Designing a minibinder against a sigma-70 region 2 domain protein

The target is an RNA polymerase sigma-70 region 2 domain-containing protein from bacterium HR14.

Target sequence: MDIGVELLETLERLFERAKRICLKKGLNEQDAEDCAAEVRLHLLLHLQRGGLISYAYFLHVLRGCLADFWNSQLPTVPLEVADLCGGGSHSPSWN

Starting binder sequence: MITIEDIIEIIADALTSLLKMEIKILKKSGSASSETIKEITKINLELENAILDAADELEEEEE

The two are predicted to dock like this:
Amino acid sequence: MDIGVELLETLERLFERAKRICLKKGLNEQDAEDCAAEVRLHLLLHLQRGGLISYAYFLHVLRGCLADFWNSQLPTVPLEVADLCGGGSHSPSWN
Amino acid sequence: MITIEDIIEIIADALTSLLKMEIKILKKSGSASSETIKEITKINLELENAILDAADELEEEEE
Repeated sequence: MDIGVELLETLERLFERAKRICLKKGLNEQDAEDCAAEVRLHLLLHLQRGGLISYAYFLHVLRGCLADFWNSQLPTVPLEVADLCGGGSHSPSWN
Repeated sequence: MITIEDIIEIIADALTSLLKMEIKILKKSGSASSETIKEITKINLELENAILDAADELEEEEE
């Protein structure tokens, strides 16, 4: 069997597993699919740089993508908004 | 608390580390031909698929 075909099959399995994990974490189907696609992109980039695919690396990437997703979904006070709200930049000099 | 995913991650990390060590040894000895690297890469993919198979089975049994 050609190694390229086997690699693509492994990436497909990892994609489906990432999607399943995201659904267990509470993401809807579309968001889970989007997150899994992001994971797949990171894995492809890793392979492009000569890296090895491993389940440990896959989980590391998935955790990062989930963190990014949660940050984008939760209402937070972005640093820029905090600066605007503060208006406290009335002391521009450095100490 | 250790989850099934934690156990699988530890096993996967250990197996990948062993394969990386084998590649490093072969390169150091001058035996790292293109064909040898391809074979090791194939073995790595087979191991990762076996880990995925085990993960799926363990999830089904927990249900």

All structures here are computer models, and every effect on binding is predicted from them rather than measured.

1. The first mutant is Glu46Ser/Asp56Glu/Glu59Arg, all in the binder's helix 2. The starting design has no reliable placement on the target, so the old residues have no known partners. Predicted binding is reduced. The mutant cannot be placed either, leaving no contacts to explain the result, and the starting design stays.

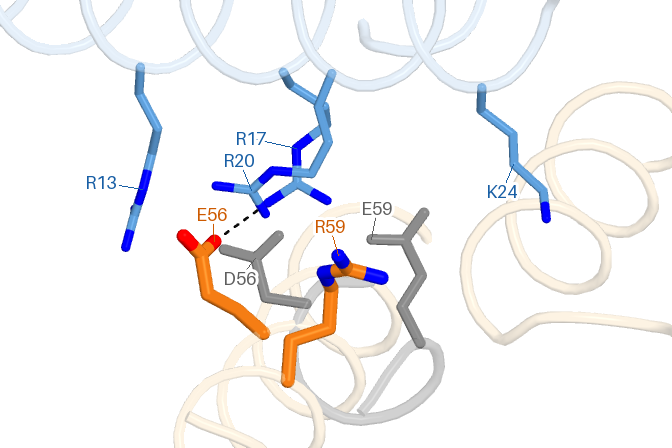
Asp56Glu and Glu59Arg with target Arg13, Arg17, Arg20 and Lys24; in the close-ups, old side chains are gray, new ones orange and target residues blue. Dashes in these pictures mark polar contacts in a single prediction; a bond that most other predictions lack is treated as absent in the text.

2. Leu52Pro changes another helix 2 residue whose partners are unknown. This replacement is predicted to impair binding and is dropped. The docking remains uncertain, but proline lacks the amide hydrogen that a helix needs, so it may distort this one.

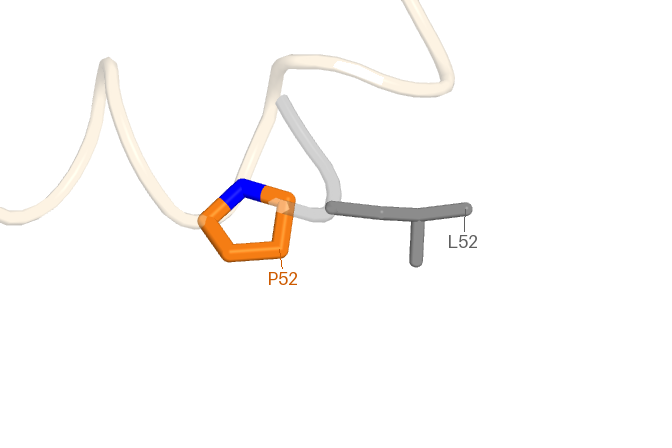
Leu52Pro, with the old binder laid onto the new pose and no target residue near enough to draw.

3. Ala12Ser/Lys42Leu/Leu45Ile alters one position in helix 1 and two in helix 2, again with no established contacts. The mutant is predicted to bind far more tightly and becomes the best design so far. A well-defined complex now appears. Binder Ser12 hydrogen-bonds to target Ser54 and to the backbone of Tyr55 and Ala56, nestling against both. Binder Leu42 rests on target Ile3, and Ile45 on target Glu6 and Leu7. A small polar anchor plus a greasy patch plausibly settles the binder, though no single replacement can take the credit.

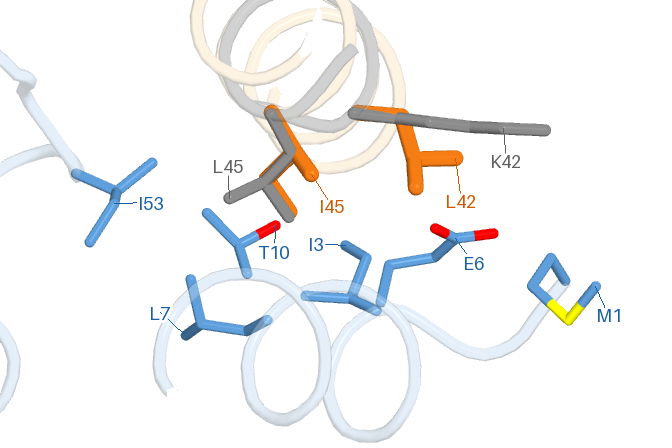
Leu45Ile and Lys42Leu with target Ile3, Glu6, Leu7 and Thr10.

4. Glu5Thr replaces a helix 1 residue that has no lasting contact with the target. It is predicted to be harmful and is not kept. Threonine makes no steady contact either, so the interface offers no explanation; its branched side chain may simply suit a helix less well.

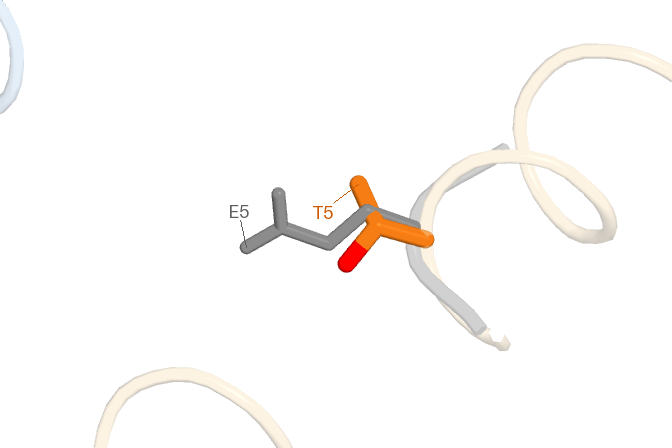
Glu5Thr, with no target residue close enough to show.

5. Next door, Ile4Pro also changes a residue without a steady target partner. Predicted binding is improved, and this becomes the best design so far. Pro4 gains no regular contact, so any benefit is probably indirect. Proline often fits the first turn of a helix, where its missing amide hydrogen is not needed.

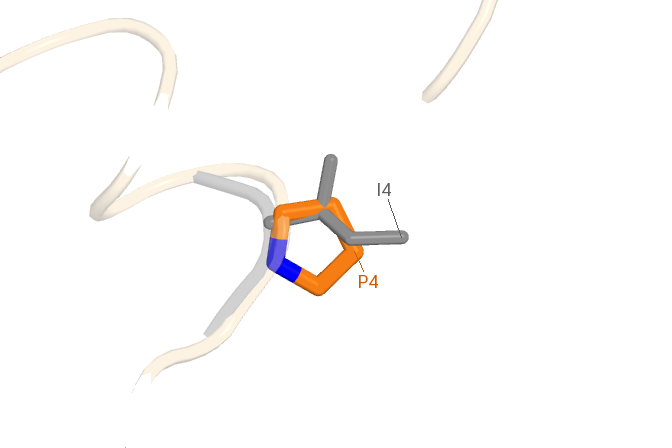
Ile4Pro, with no target residue within drawing range.

6. Ile23Leu/Glu48Phe/Leu52Tyr involves both helices. Binder Ile23 only grazes target Leu52. Binder Glu48 lies against target Ile53 and Ser54 and hydrogen-bonds to the Tyr55 backbone, while the binder's own Leu52 sits among target Arg13, Leu14 and Tyr55. Predicted binding is sharply reduced, and the mutant is discarded. It has no dependable docking. Phenylalanine cannot make the glutamate's hydrogen bond, and tyrosine may overfill the leucine's space, but their effects cannot be separated.

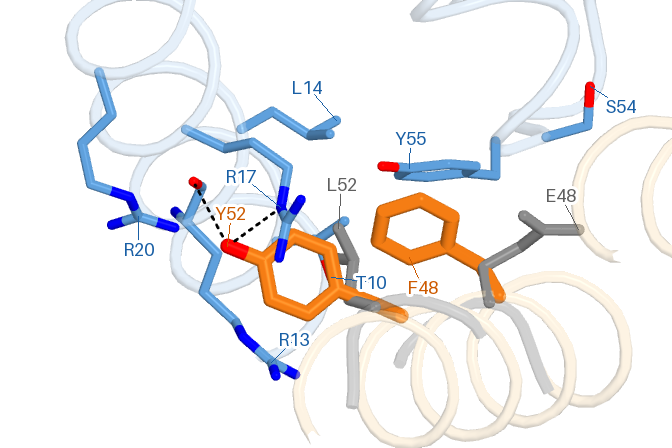
Leu52Tyr and Glu48Phe with target Arg13, Leu14, Ser54 and Tyr55.

7. In Ser12Phe/Leu19Met/Asp53Asn, the old serine is hydrogen-bonded to the target's Ser54 to Ala56 stretch, Leu19 brushes target Leu52, and Asp53 forms a salt bridge with target Arg13. The mutant is predicted to bind much more weakly and is set aside. The model can no longer place it with confidence. Losing the hydroxyl, adding a bulky ring and removing a negative charge could each contribute.

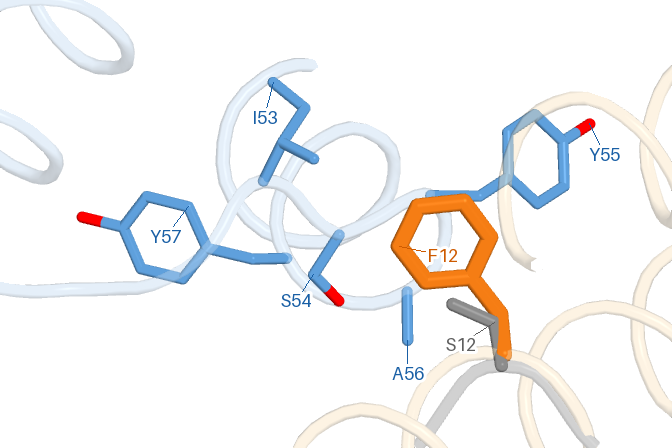
Ser12Phe laid onto the earlier design's pose, with target Ser54, Tyr55 and Ala56.

8. Ile51Val shortens a helix 2 side chain that leans on target Tyr55. The replacement is predicted to be helpful and is carried forward in the best design so far. Valine still meets Tyr55, while binder Glu59 loses its close packing with target Lys24. These contacts do not account for the gain, although a smaller side chain might let the tyrosine ring sit more comfortably.

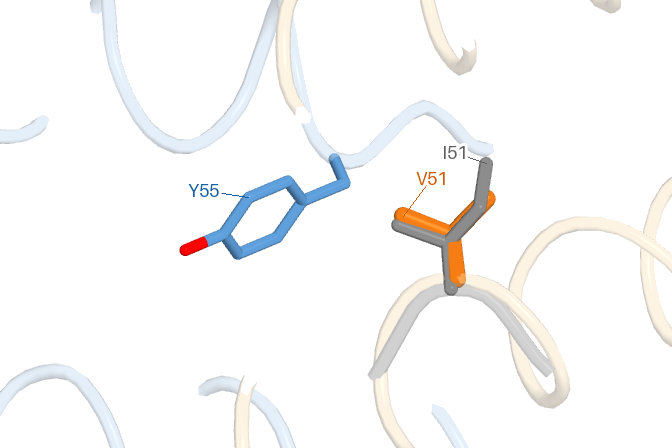
Ile51Val beside target Tyr55.

9. Glu48Arg reverses the charge of the binder residue that touches target Ile53 and Ser54 and bonds to the Tyr55 backbone. It is predicted to impair binding severely, so Glu48 stays. No trustworthy complex emerges. The glutamate probably accepts a hydrogen bond from a backbone amide, a role that the longer, hydrogen-donating arginine cannot fill.

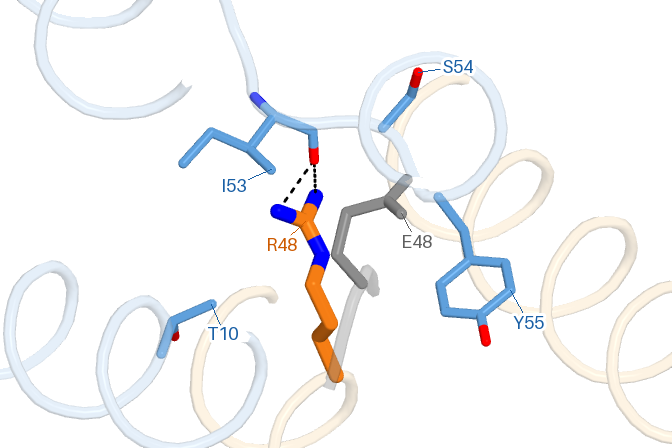
Glu48Arg with target Thr10, Ile53, Ser54 and Tyr55.

10. Lys38Pro replaces a helix 2 lysine lying against target Ile3. Predicted binding is greatly reduced, and the lysine is retained. Proline hardly reaches Ile3. The likely costs are the loss of lysine's long hydrocarbon stem and a disturbance of the helix.

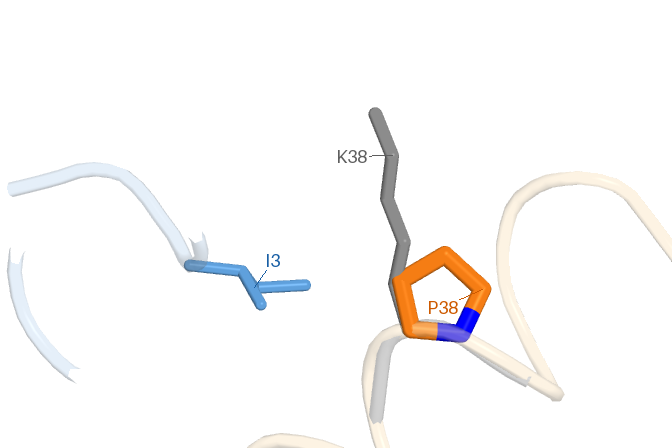
Lys38Pro next to target Ile3.

11. Ala55Trp enlarges a helix 2 residue whose backbone hydrogen-bonds to target Arg17. This mutant is predicted to bind far more weakly and is rejected. Its position on the target becomes uncertain, perhaps because the large ring cannot fit where a methyl group did.

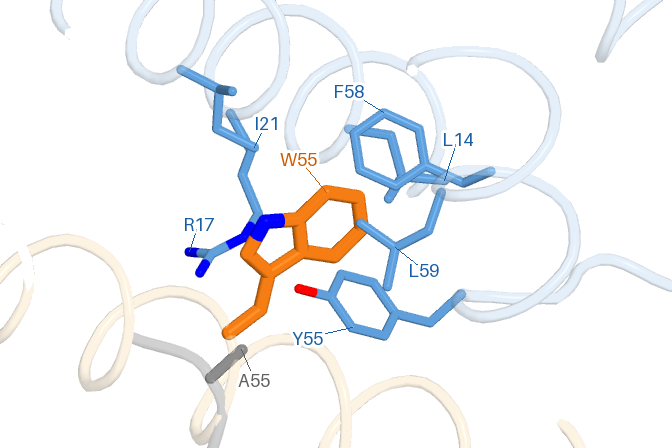
Ala55Trp laid onto the earlier design's pose, with target Leu14, Arg17, Ile21 and Tyr55.

12. Ala55Met puts a flexible side chain at the same site, where the alanine backbone bonds to target Arg17. It is predicted to be very harmful, and alanine remains. Methionine does touch target Arg17 and Tyr55, but the backbone hydrogen bond is gone. Together with the tryptophan result, this suggests that extra bulk keeps the helix from approaching closely, a cost that new contacts do not repay.

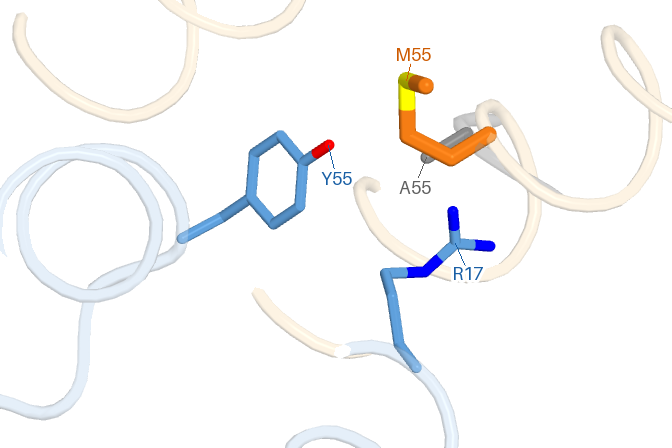
Ala55Met with target Arg17 and Tyr55.

13. Leu42Arg introduces a charge where the binder's leucine rests on target Ile3. Predicted binding is essentially unchanged, and the best design so far keeps Leu42. Arginine also contacts Ile3, presumably using its hydrocarbon stem while the charged tip stays in water.

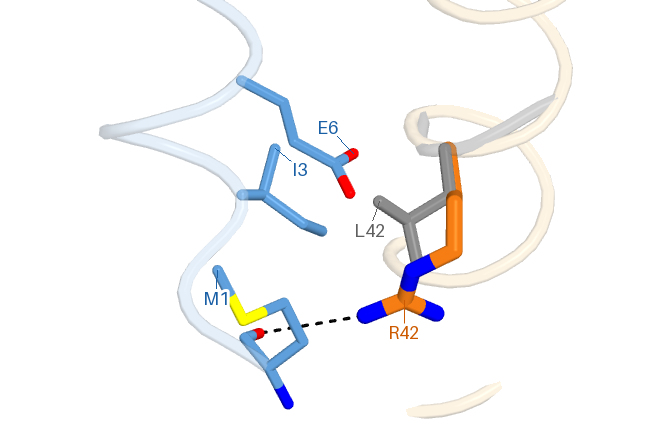
Leu42Arg with target Met1, Ile3 and Glu6.

14. Asn44Leu swaps a helix 2 amide for a hydrocarbon of similar size. The asparagine touches target Leu52 and hydrogen-bonds to the backbone of target Ile53. The swap is predicted to impair binding greatly and is dropped. The binder no longer docks convincingly. Since leucine has a similar shape but no polar group, the hydrogen bond to this target loop is probably what matters.

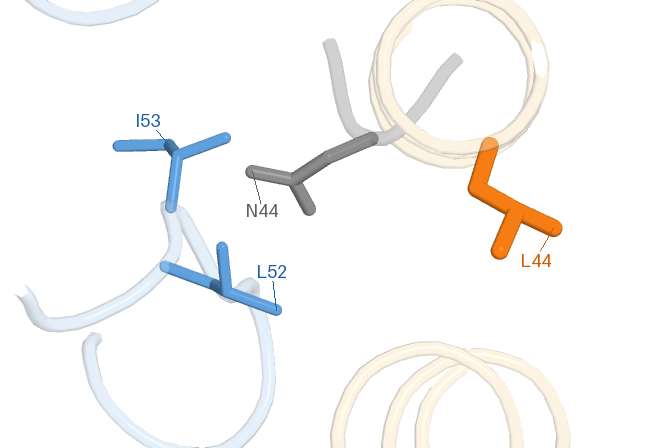
Asn44Leu laid onto the earlier design's pose, with target Leu52 and Ile53.

15. Glu5Thr/Asn44Tyr/Glu48Gln combines a position lacking steady contacts with the binder residues that bond to the backbone of target Ile53 and Tyr55, respectively. Predicted binding is much reduced, so none is kept. Tyr44 still touches target Leu52 but makes no bond to Ile53. Gln48 keeps the Tyr55 bond and the Ser54 contact, but leaves Ile53. Elsewhere, binder Leu19, Ala55 and Glu59 gain packing against target Leu52, Tyr55 and Lys24, respectively. However, binder Thr16 leaves target Ser54, and hydrogen bonds from binder Asn49 to target Arg13 and binder Ala55 to target Arg17 disappear. The binder seems to shift, trading hydrogen bonds for packing, though the blame cannot be assigned to one replacement.

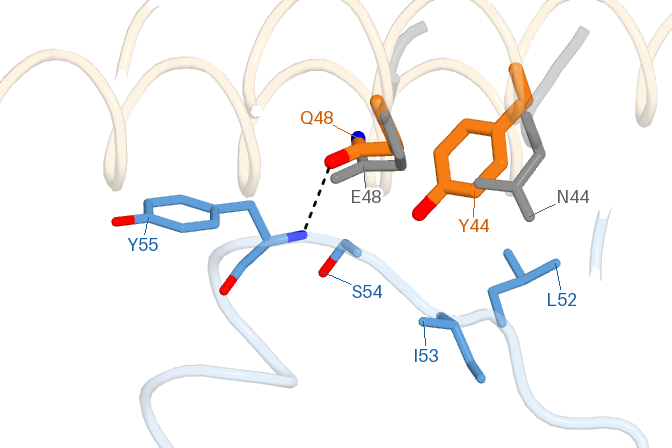
Glu48Gln and Asn44Tyr with target Leu52, Ile53, Ser54 and Tyr55.

16. Asn49Gln lengthens a helix 2 residue that hydrogen-bonds to target Thr10 and Arg13. It is predicted to be harmless but no real improvement, so Asn49 stays. Glutamine bonds to target Glu6 and Thr10 instead. Binder Thr41 loses touch with target Ile3, and binder Ala55 loses its bond to target Arg17. The new bonding may roughly offset these losses.

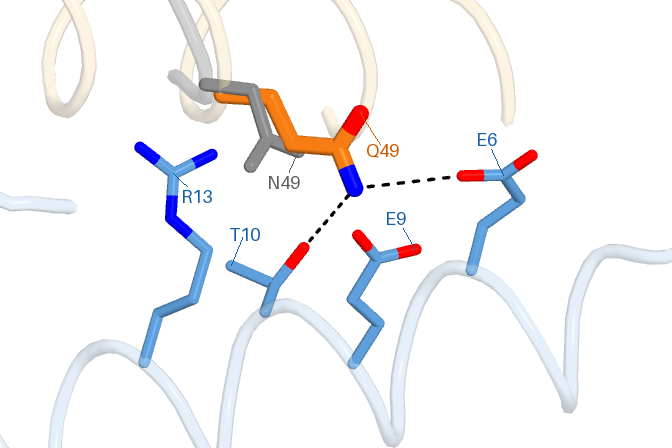
Asn49Gln with target Glu6, Thr10 and Arg13.

17. Asn44Ser/Ile45Trp/Glu59Arg changes three helix 2 residues. Asn44 holds the target loop at Leu52 and Ile53, Ile45 lies on target Glu6 and Leu7, and Glu59 forms salt bridges with target Arg17, Arg20 and Lys24. The mutant is predicted to bind much more weakly and is discarded. No clear binding mode survives. Serine may be too short to reach the loop, tryptophan may crowd its site, and arginine would face like charges; any of these could be responsible.

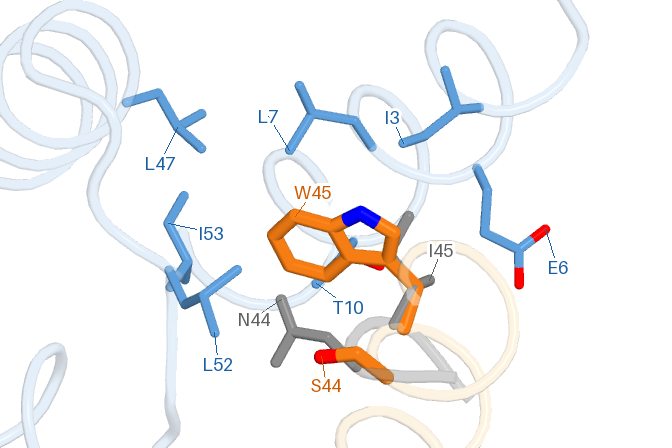
Ile45Trp and Asn44Ser with target Glu6, Leu7, Leu52 and Ile53.

18. Ser12Phe now appears alone, replacing the serine that bonds to target Ser54 and the backbone of Tyr55 and Ala56. Predicted binding is drastically reduced, and Ser12 is retained. The complex again becomes ill-defined, so this replacement could by itself explain the result for mutant 7. The site appears to need a small side chain that can hydrogen-bond.

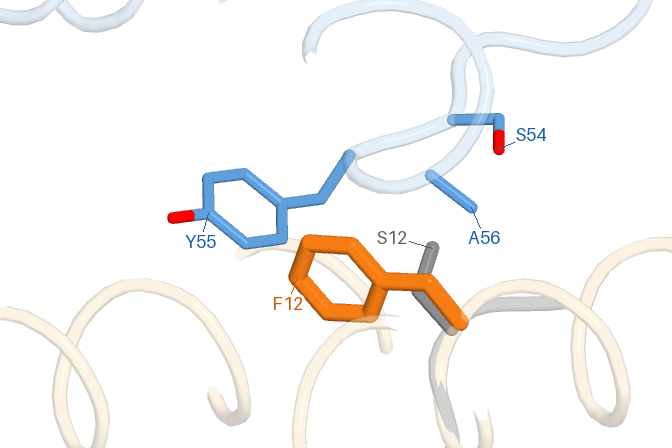
Ser12Phe laid onto the earlier design's pose, beside target Ser54, Tyr55 and Ala56.

The best design overall is mutant 8, which carries Ile4Pro/Ala12Ser/Lys42Leu/Leu45Ile/Ile51Val. It has a confidently modelled interface and is predicted to bind far more tightly than the starting design.

Final binder sequence: MITPEDIIEIISDALTSLLKMEIKILKKSGSASSETIKEITLINIELENAVLDAADELEEEEE

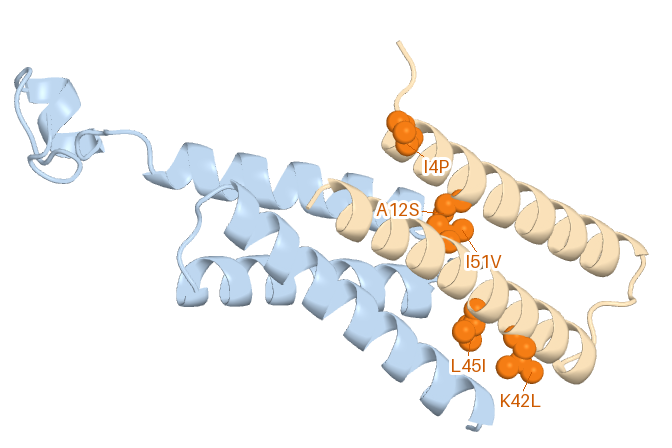
The final complex, with the target pale blue, the binder pale orange and side chains that differ from the start as orange spheres.

The predictions favor a binder that grips the target's Leu52 to Ala56 stretch through well-fitted polar side chains: Ser12, Asn44 and Glu48, all hydrogen-bonded to target backbone. They also favor modest hydrophobic residues nearby, with binder Ile45 on target Glu6 and Leu7, binder Val51 and Leu52 around target Tyr55, and a small alanine at binder position 55. Target Ile3 is covered by binder Lys38, Thr41 and Leu42.

In the model, binder Asp53, Asp56 and Glu59 complement the positive patch of target Arg13, Arg17, Arg20 and Lys24, and binder Glu9 pairs with target Arg63, although no mutant tests these acids singly. Away from the interface, the predictions prefer Pro4 and Glu5 in the binder, and within it they tolerate arginine at position 42 and glutamine at 49. They argue against bulk at binder positions 12 and 55, loss of the hydrogen-bonding amide at 44, a positive charge at 48, and proline at 38 or 52 in helix 2.